Interviewer: The target is a phospholipase from Nonomuraea: MVGSSLAALALITAFPAPAVTLQQKLTALSALTQPTARSAAAWRAAWQDRSSWAPYAFDWSTDLCSGSPDKPLGFDFSLPCVRHDFGYRNYKAMGRLPAHRERVDQAFLFDLGRVCAAYAEIRKTACDRLARSYYQAVRRLGAVY

The starting minibinder is: MSEEEKSLITGFKIKPNGEVEVYEKEEGDPETFEKLVKEDEDGSIYIILLAESEEEAEALIKFVKEYAKEEKNQ

Designer: Every structure and binding outcome here is a prediction, with no experimental measurement behind it.

Interviewer: Would L49A, E56Q, L60R and Y67W together be a step backward for this binder?

Designer: Yes, predicted binding worsens sharply, and no reliable pose emerges. Originally, strand residue Leu49 rests on target Arg129 and Leu130. On the binder's helix, Glu56 pairs with Arg129, Leu60 touches target Thr125 and Ala126, and Tyr67 meets target Leu73. Losing nonpolar contact and a charge pair could both hurt.

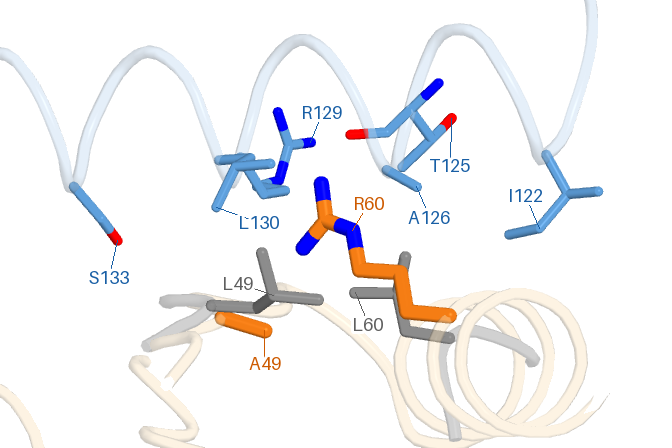
L60R and L49A, overlaid on the earlier pose near target Thr125, Ala126, Arg129 and Leu130, with old side chains gray, new ones orange and target residues blue. The close-ups each come from a single predicted structure, whose polar contacts are dashed; the text counts only contacts that most of the models share.

Interviewer: Should F33Y with Y67W be avoided?

Designer: No, the pair boosts predicted binding and becomes the best design so far. Loop residue Phe33 has no steady contact, whereas tyrosine reaches target Gln136, Ala137 and Arg140. Trp67 still lies against target Leu73 and hydrogen-bonds to its backbone instead of Gly74's. Either aromatic could be helping.

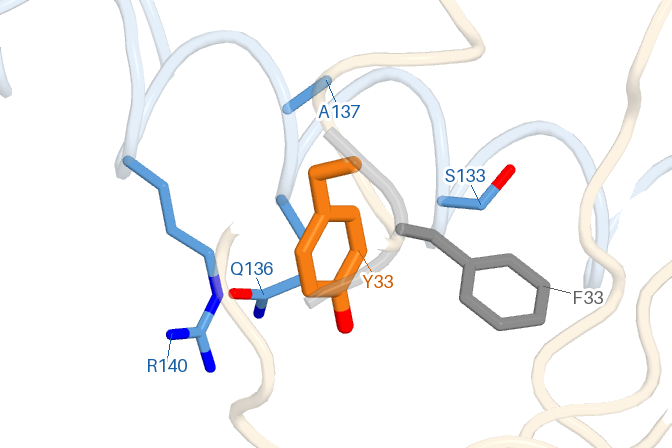
F33Y near target Gln136, Ala137 and Arg140, with the old binder overlaid on the new pose.

Interviewer: Is the P30L, T32D mutant worth synthesizing if my goal is tighter binding?

Designer: Probably not; predicted binding looks unchanged, so we leave it. Both loop positions start without steady contacts, and only Leu30 comes to graze target Arg140. Gains and losses elsewhere may cancel.

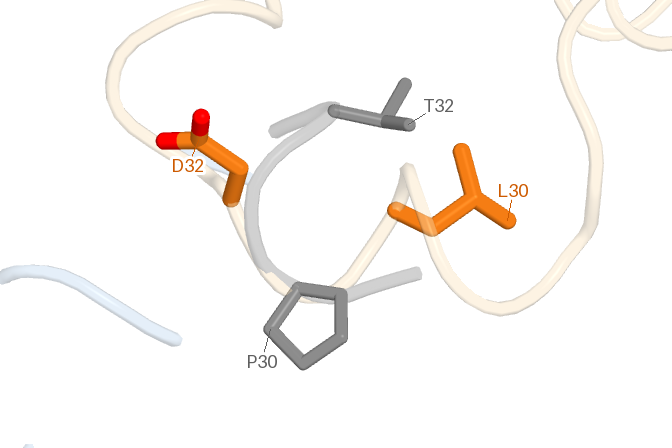
P30L and T32D, with the old binder overlaid on the new pose and no target residue close enough to draw.

Interviewer: Would E5D with L50A set the binder back?

Designer: No, the prediction is more like standing still, and neither edit is kept. Loop position 5 stays off the interface. On the strand, alanine gives up Leu50's packing against target Arg132 and Ser133, and a backbone hydrogen bond moves from target Arg129 to Arg132. That leucine seems dispensable.

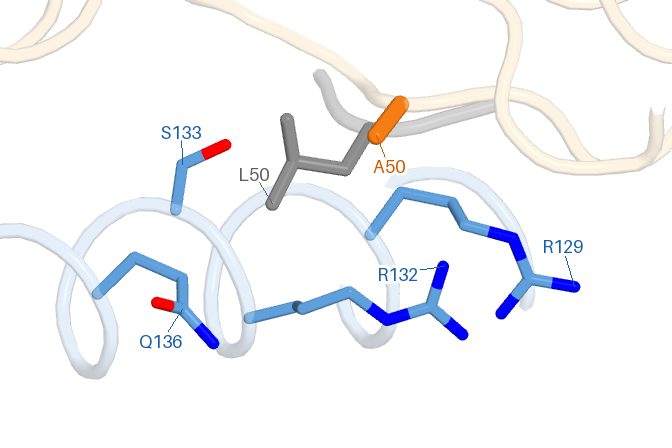
L50A near target Arg129, Arg132 and Ser133.

Interviewer: Should I avoid combining L36P, I48L, E52I and A59E?

Designer: Yes, predicted binding drops. Loop residue Glu52 forms salt bridges with target Arg129 and Arg132, which isoleucine cannot replace. Pro36 trades a backbone hydrogen bond to target Ser68 for packing around Tyr134. Leu48 keeps its backbone bond to target Ser133, and Glu59 leans on target Ile122. The lost charge is a plausible culprit, though it isn't isolated.

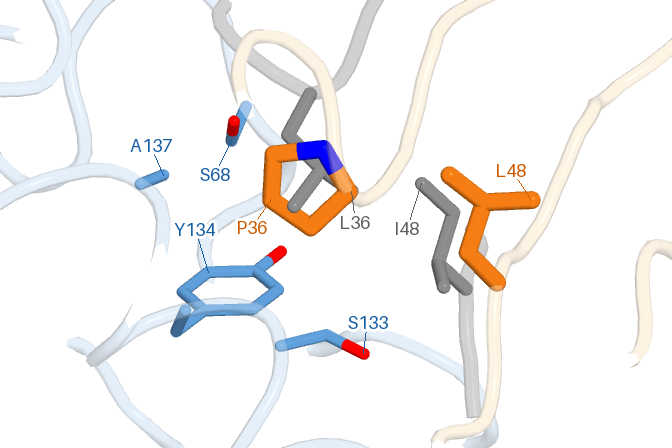
L36P and I48L near target Ser68, Ser133, Tyr134 and Ala137.

Interviewer: Is a mutant with E5D, E26G, P30L and E39L worth making?

Designer: Likely yes; it is predicted to bind better and becomes the best design so far. Strand residue Glu39 only brushes target Gly67, while leucine forms a backbone-to-backbone hydrogen bond there and covers Pro69, whose ring suits a nonpolar partner. Leu30 grazes target Arg140, and positions 5 and 26 make no steady contact. The pose also shifts, so Leu39 can't take sole credit.

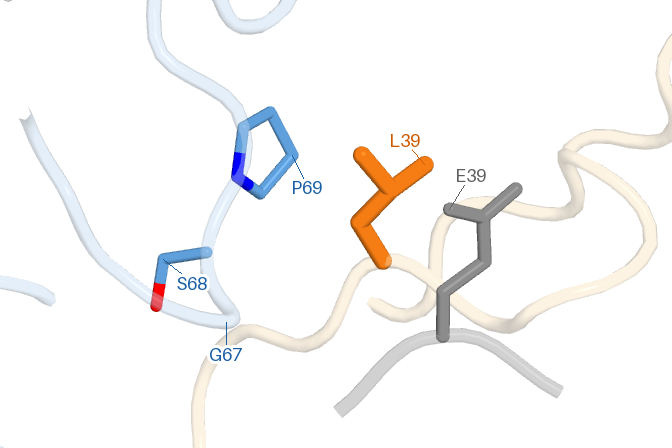
E39L beside target Gly67, Ser68 and Pro69.

Interviewer: Would L49R with E56Q be a step backward?

Designer: Yes, a large one in the prediction. Arg49 loses leucine's packing on target Arg129 and Leu130 and, despite a backbone hydrogen bond, puts positive charge beside Arg129. Gln56 also surrenders the salt bridge to that arginine, so attraction probably gives way to repulsion.

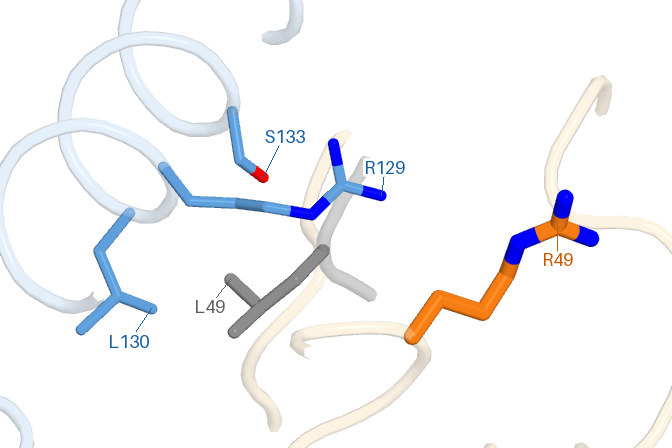
L49R near target Arg129, Leu130 and Ser133.

Interviewer: Should L36T with E56R be avoided?

Designer: Yes, predicted binding falls steeply. Thr36 hydrogen-bonds to target Ser133 but loses leucine's packing across Ser133, Gln136 and Arg140. Arg56 hydrogen-bonds to target Thr125 instead of pairing with Arg129. These new bonds appear to be poor compensation.

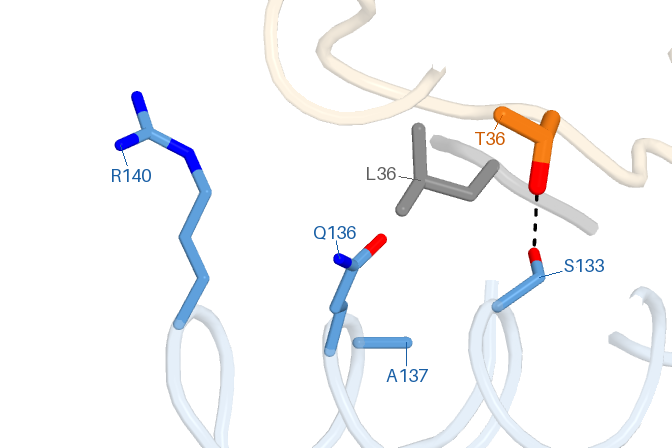
L36T near target Ser133, Gln136 and Arg140.

Interviewer: Is E52Q with L60T worth synthesizing for tighter binding?

Designer: No, it is predicted to bind far worse, with no dependable pose. Glutamine removes the charge that pairs Glu52 with target Arg129. Threonine is smaller and more polar than Leu60, which covers target Ile122, Thr125 and Ala126. Either loss could loosen the hold on that helix.

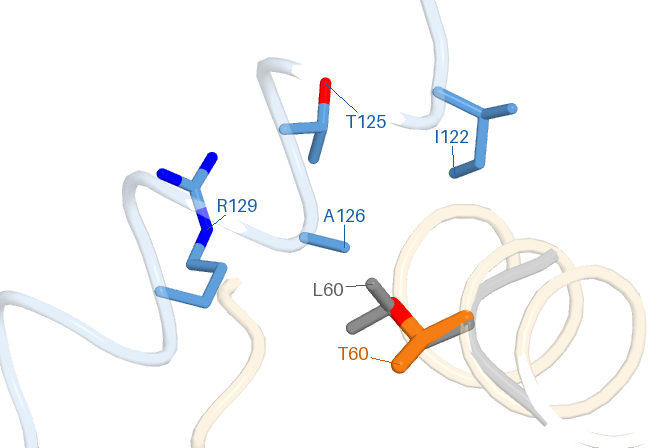
L60T, overlaid on the earlier pose near target Ile122, Thr125, Ala126 and Arg129.

Interviewer: Would L30R with V64L move us backward?

Designer: Yes, modelled binding worsens. Arg30 loses leucine's light touch on target Arg140, perhaps through charge repulsion. On the binder's helix, Leu64 meets target Leu73 just as valine does. Other contacts rearrange, leaving the cause uncertain.

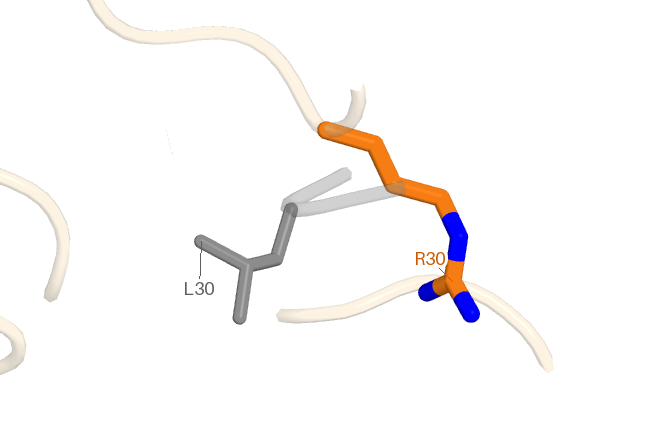
L30R, with the old binder overlaid on the new pose and no target residue close enough to draw.

Interviewer: Should I steer clear of V37L, L39I, E56I and A59L together?

Designer: Yes, expected binding drops heavily. The two strand positions keep their backbone bonds to target Ser68 and Gly67, though Leu37 loses packing on Ser68 and Pro69. Leu59 only skims target Ile122, where alanine sits snugly. Ile56 cannot pair with target Arg129, which again suggests the acid matters.

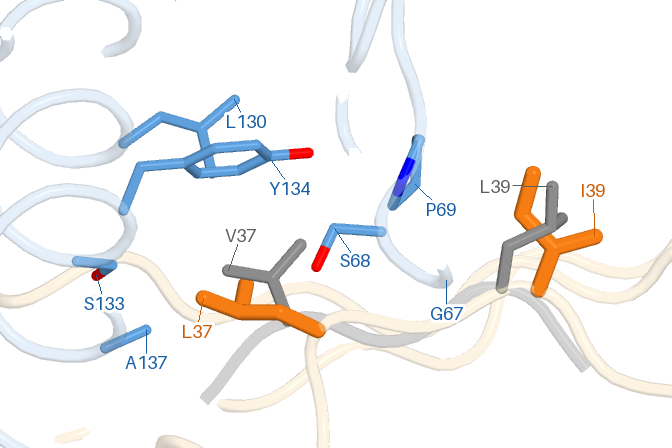
V37L and L39I near target Gly67, Ser68, Pro69 and Tyr134.

Interviewer: Is T32D with I47L worth synthesizing?

Designer: Likely yes; predicted binding improves, making this the best design so far. Strand position 47 touches target Leu73 and Leu130 before and after, while Asp32 now just reaches target Arg140. Leucine may fit that nonpolar patch better, but the contacts don't settle the cause.

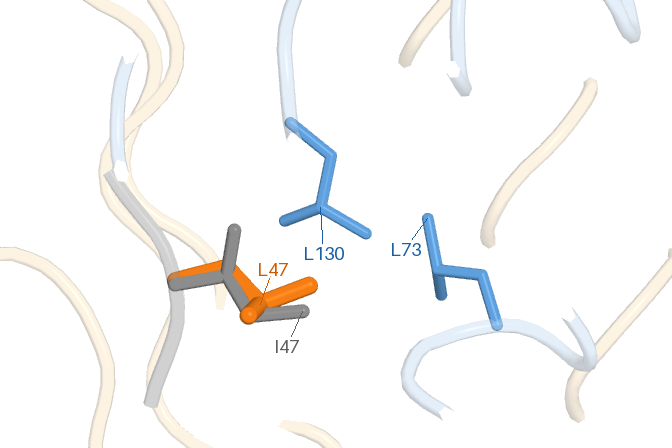
I47L beside target Leu73 and Leu130.

Interviewer: Would L36Y with K38E be a step backward?

Designer: Yes, the predicted binding weakens. Tyr36 keeps leucine's contacts with target Ser133 and Gln136 but loses a backbone hydrogen bond to target Tyr145. Strand position 38 only brushes the target loop from Gly67 to Pro69 with either charge. The bulkier ring may fit less well.

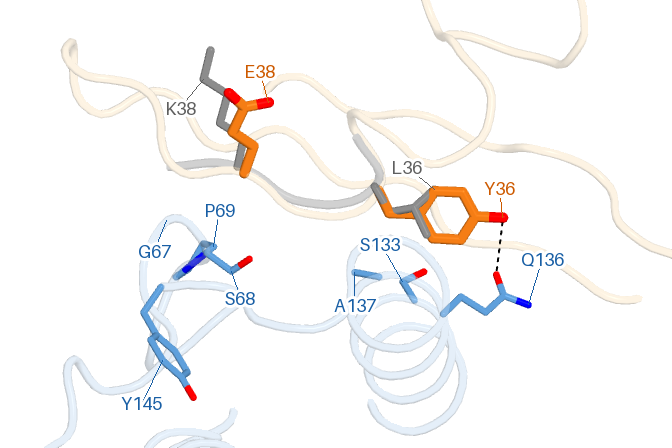
L36Y and K38E near target Gly67, Ser68, Pro69, Ser133, Gln136 and Tyr145.

Interviewer: Should K35E with L50A be avoided?

Designer: No, it raises predicted binding and becomes the best design so far. Loop position 35 loses its contact with target Tyr145, while neighboring Glu34 gains one with target Arg140. Position 50 stays marginal, with alanine grazing target Arg132 as well as Arg129. L50A was in a neutral mutant earlier, so added negative charge near an arginine-rich surface may be what helps.

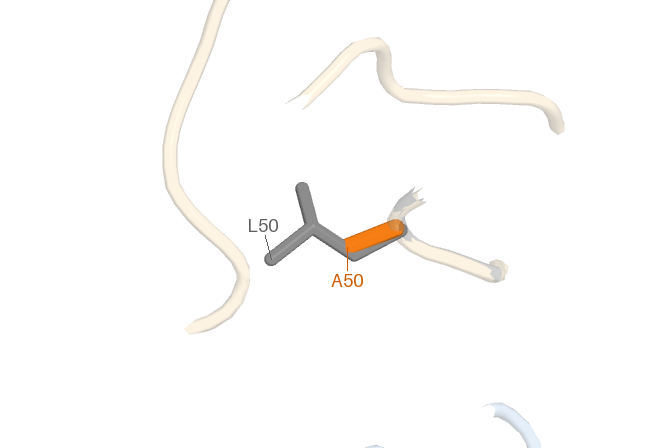
L50A, with no target residue close enough to draw.

Interviewer: Is L39Q with F63Y worth making for tighter binding?

Designer: Probably not; computed binding is about the same, so we don't keep it. Gln39 retains the backbone bond to target Gly67 and contact with Pro69, suggesting leucine isn't essential. On the binder's helix, Tyr63 preserves phenylalanine's contacts with target Phe75, Ile122, Arg123 and Ala126, but loses Leu73.

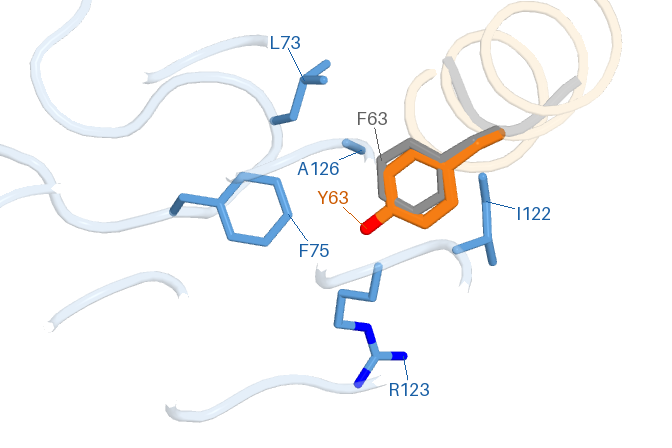
F63Y among target Leu73, Phe75, Ile122, Arg123 and Ala126.

Interviewer: Would E34D, K38R, I45L and A59F together be a step backward?

Designer: Yes, predicted binding is much worse, even though Asp34 turns a packing contact with target Arg140 into a salt bridge. Arg38 brushes less of the target loop, and strand position 45 stays on target Pro69. Phe59 loses alanine's light contact with target Ile122. It may be too bulky, but the contacts don't explain so large a drop.

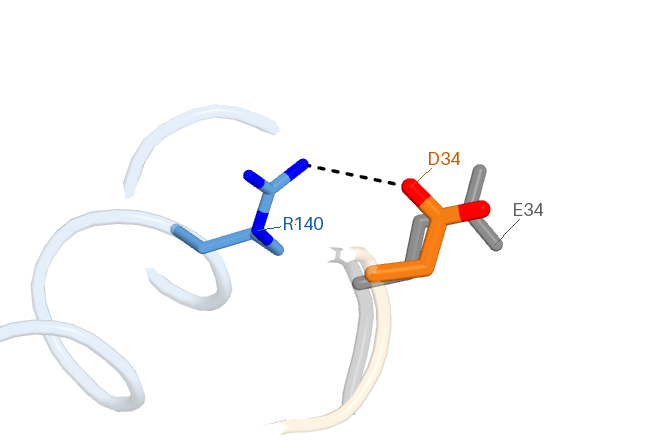
E34D beside target Arg140.

Interviewer: Which design comes out best overall?

Designer: The one carrying E5D, E26G, P30L, T32D, F33Y, K35E, E39L, I47L, L50A and Y67W. It is predicted to bind far better than the start, with a confidently modelled interface.

Its sequence is: MSEEDKSLITGFKIKPNGEVEVYEKGEGDLEDYEELVKLDEDGSIYLILAAESEEEAEALIKFVKEWAKEEKNQ

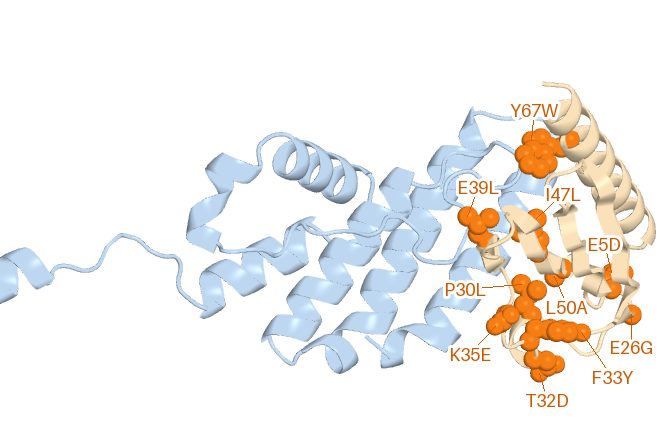
The final complex, with the target pale blue, the binder pale orange and side chains that differ from the start as orange spheres.

Interviewer: What does this target want from a binder?

Designer: The predictions favor acids at binder positions 52 and 56, facing target Arg129 and Arg132. They favor aliphatic side chains at 47, 49, 60 and 64, covering target Leu73, Ala126 and Leu130. Aromatics suit position 63, beside target Phe75 and Ile122, and position 67, against target Leu73.

Binder residues 37 and 39 hold the target's Gly67 and Ser68 through backbone hydrogen bonds, while Ile45 covers Pro69. Leu36 and Tyr33 engage the target helix from Ser133 to Arg140, and position 50 can be small.

The predictions argue against removing either acid, placing positive charge near the target's arginines, making Leu49 or Leu60 polar, replacing Leu36 or enlarging Ala59. Since every mutant combines edits, these are inferences from patterns rather than isolated effects.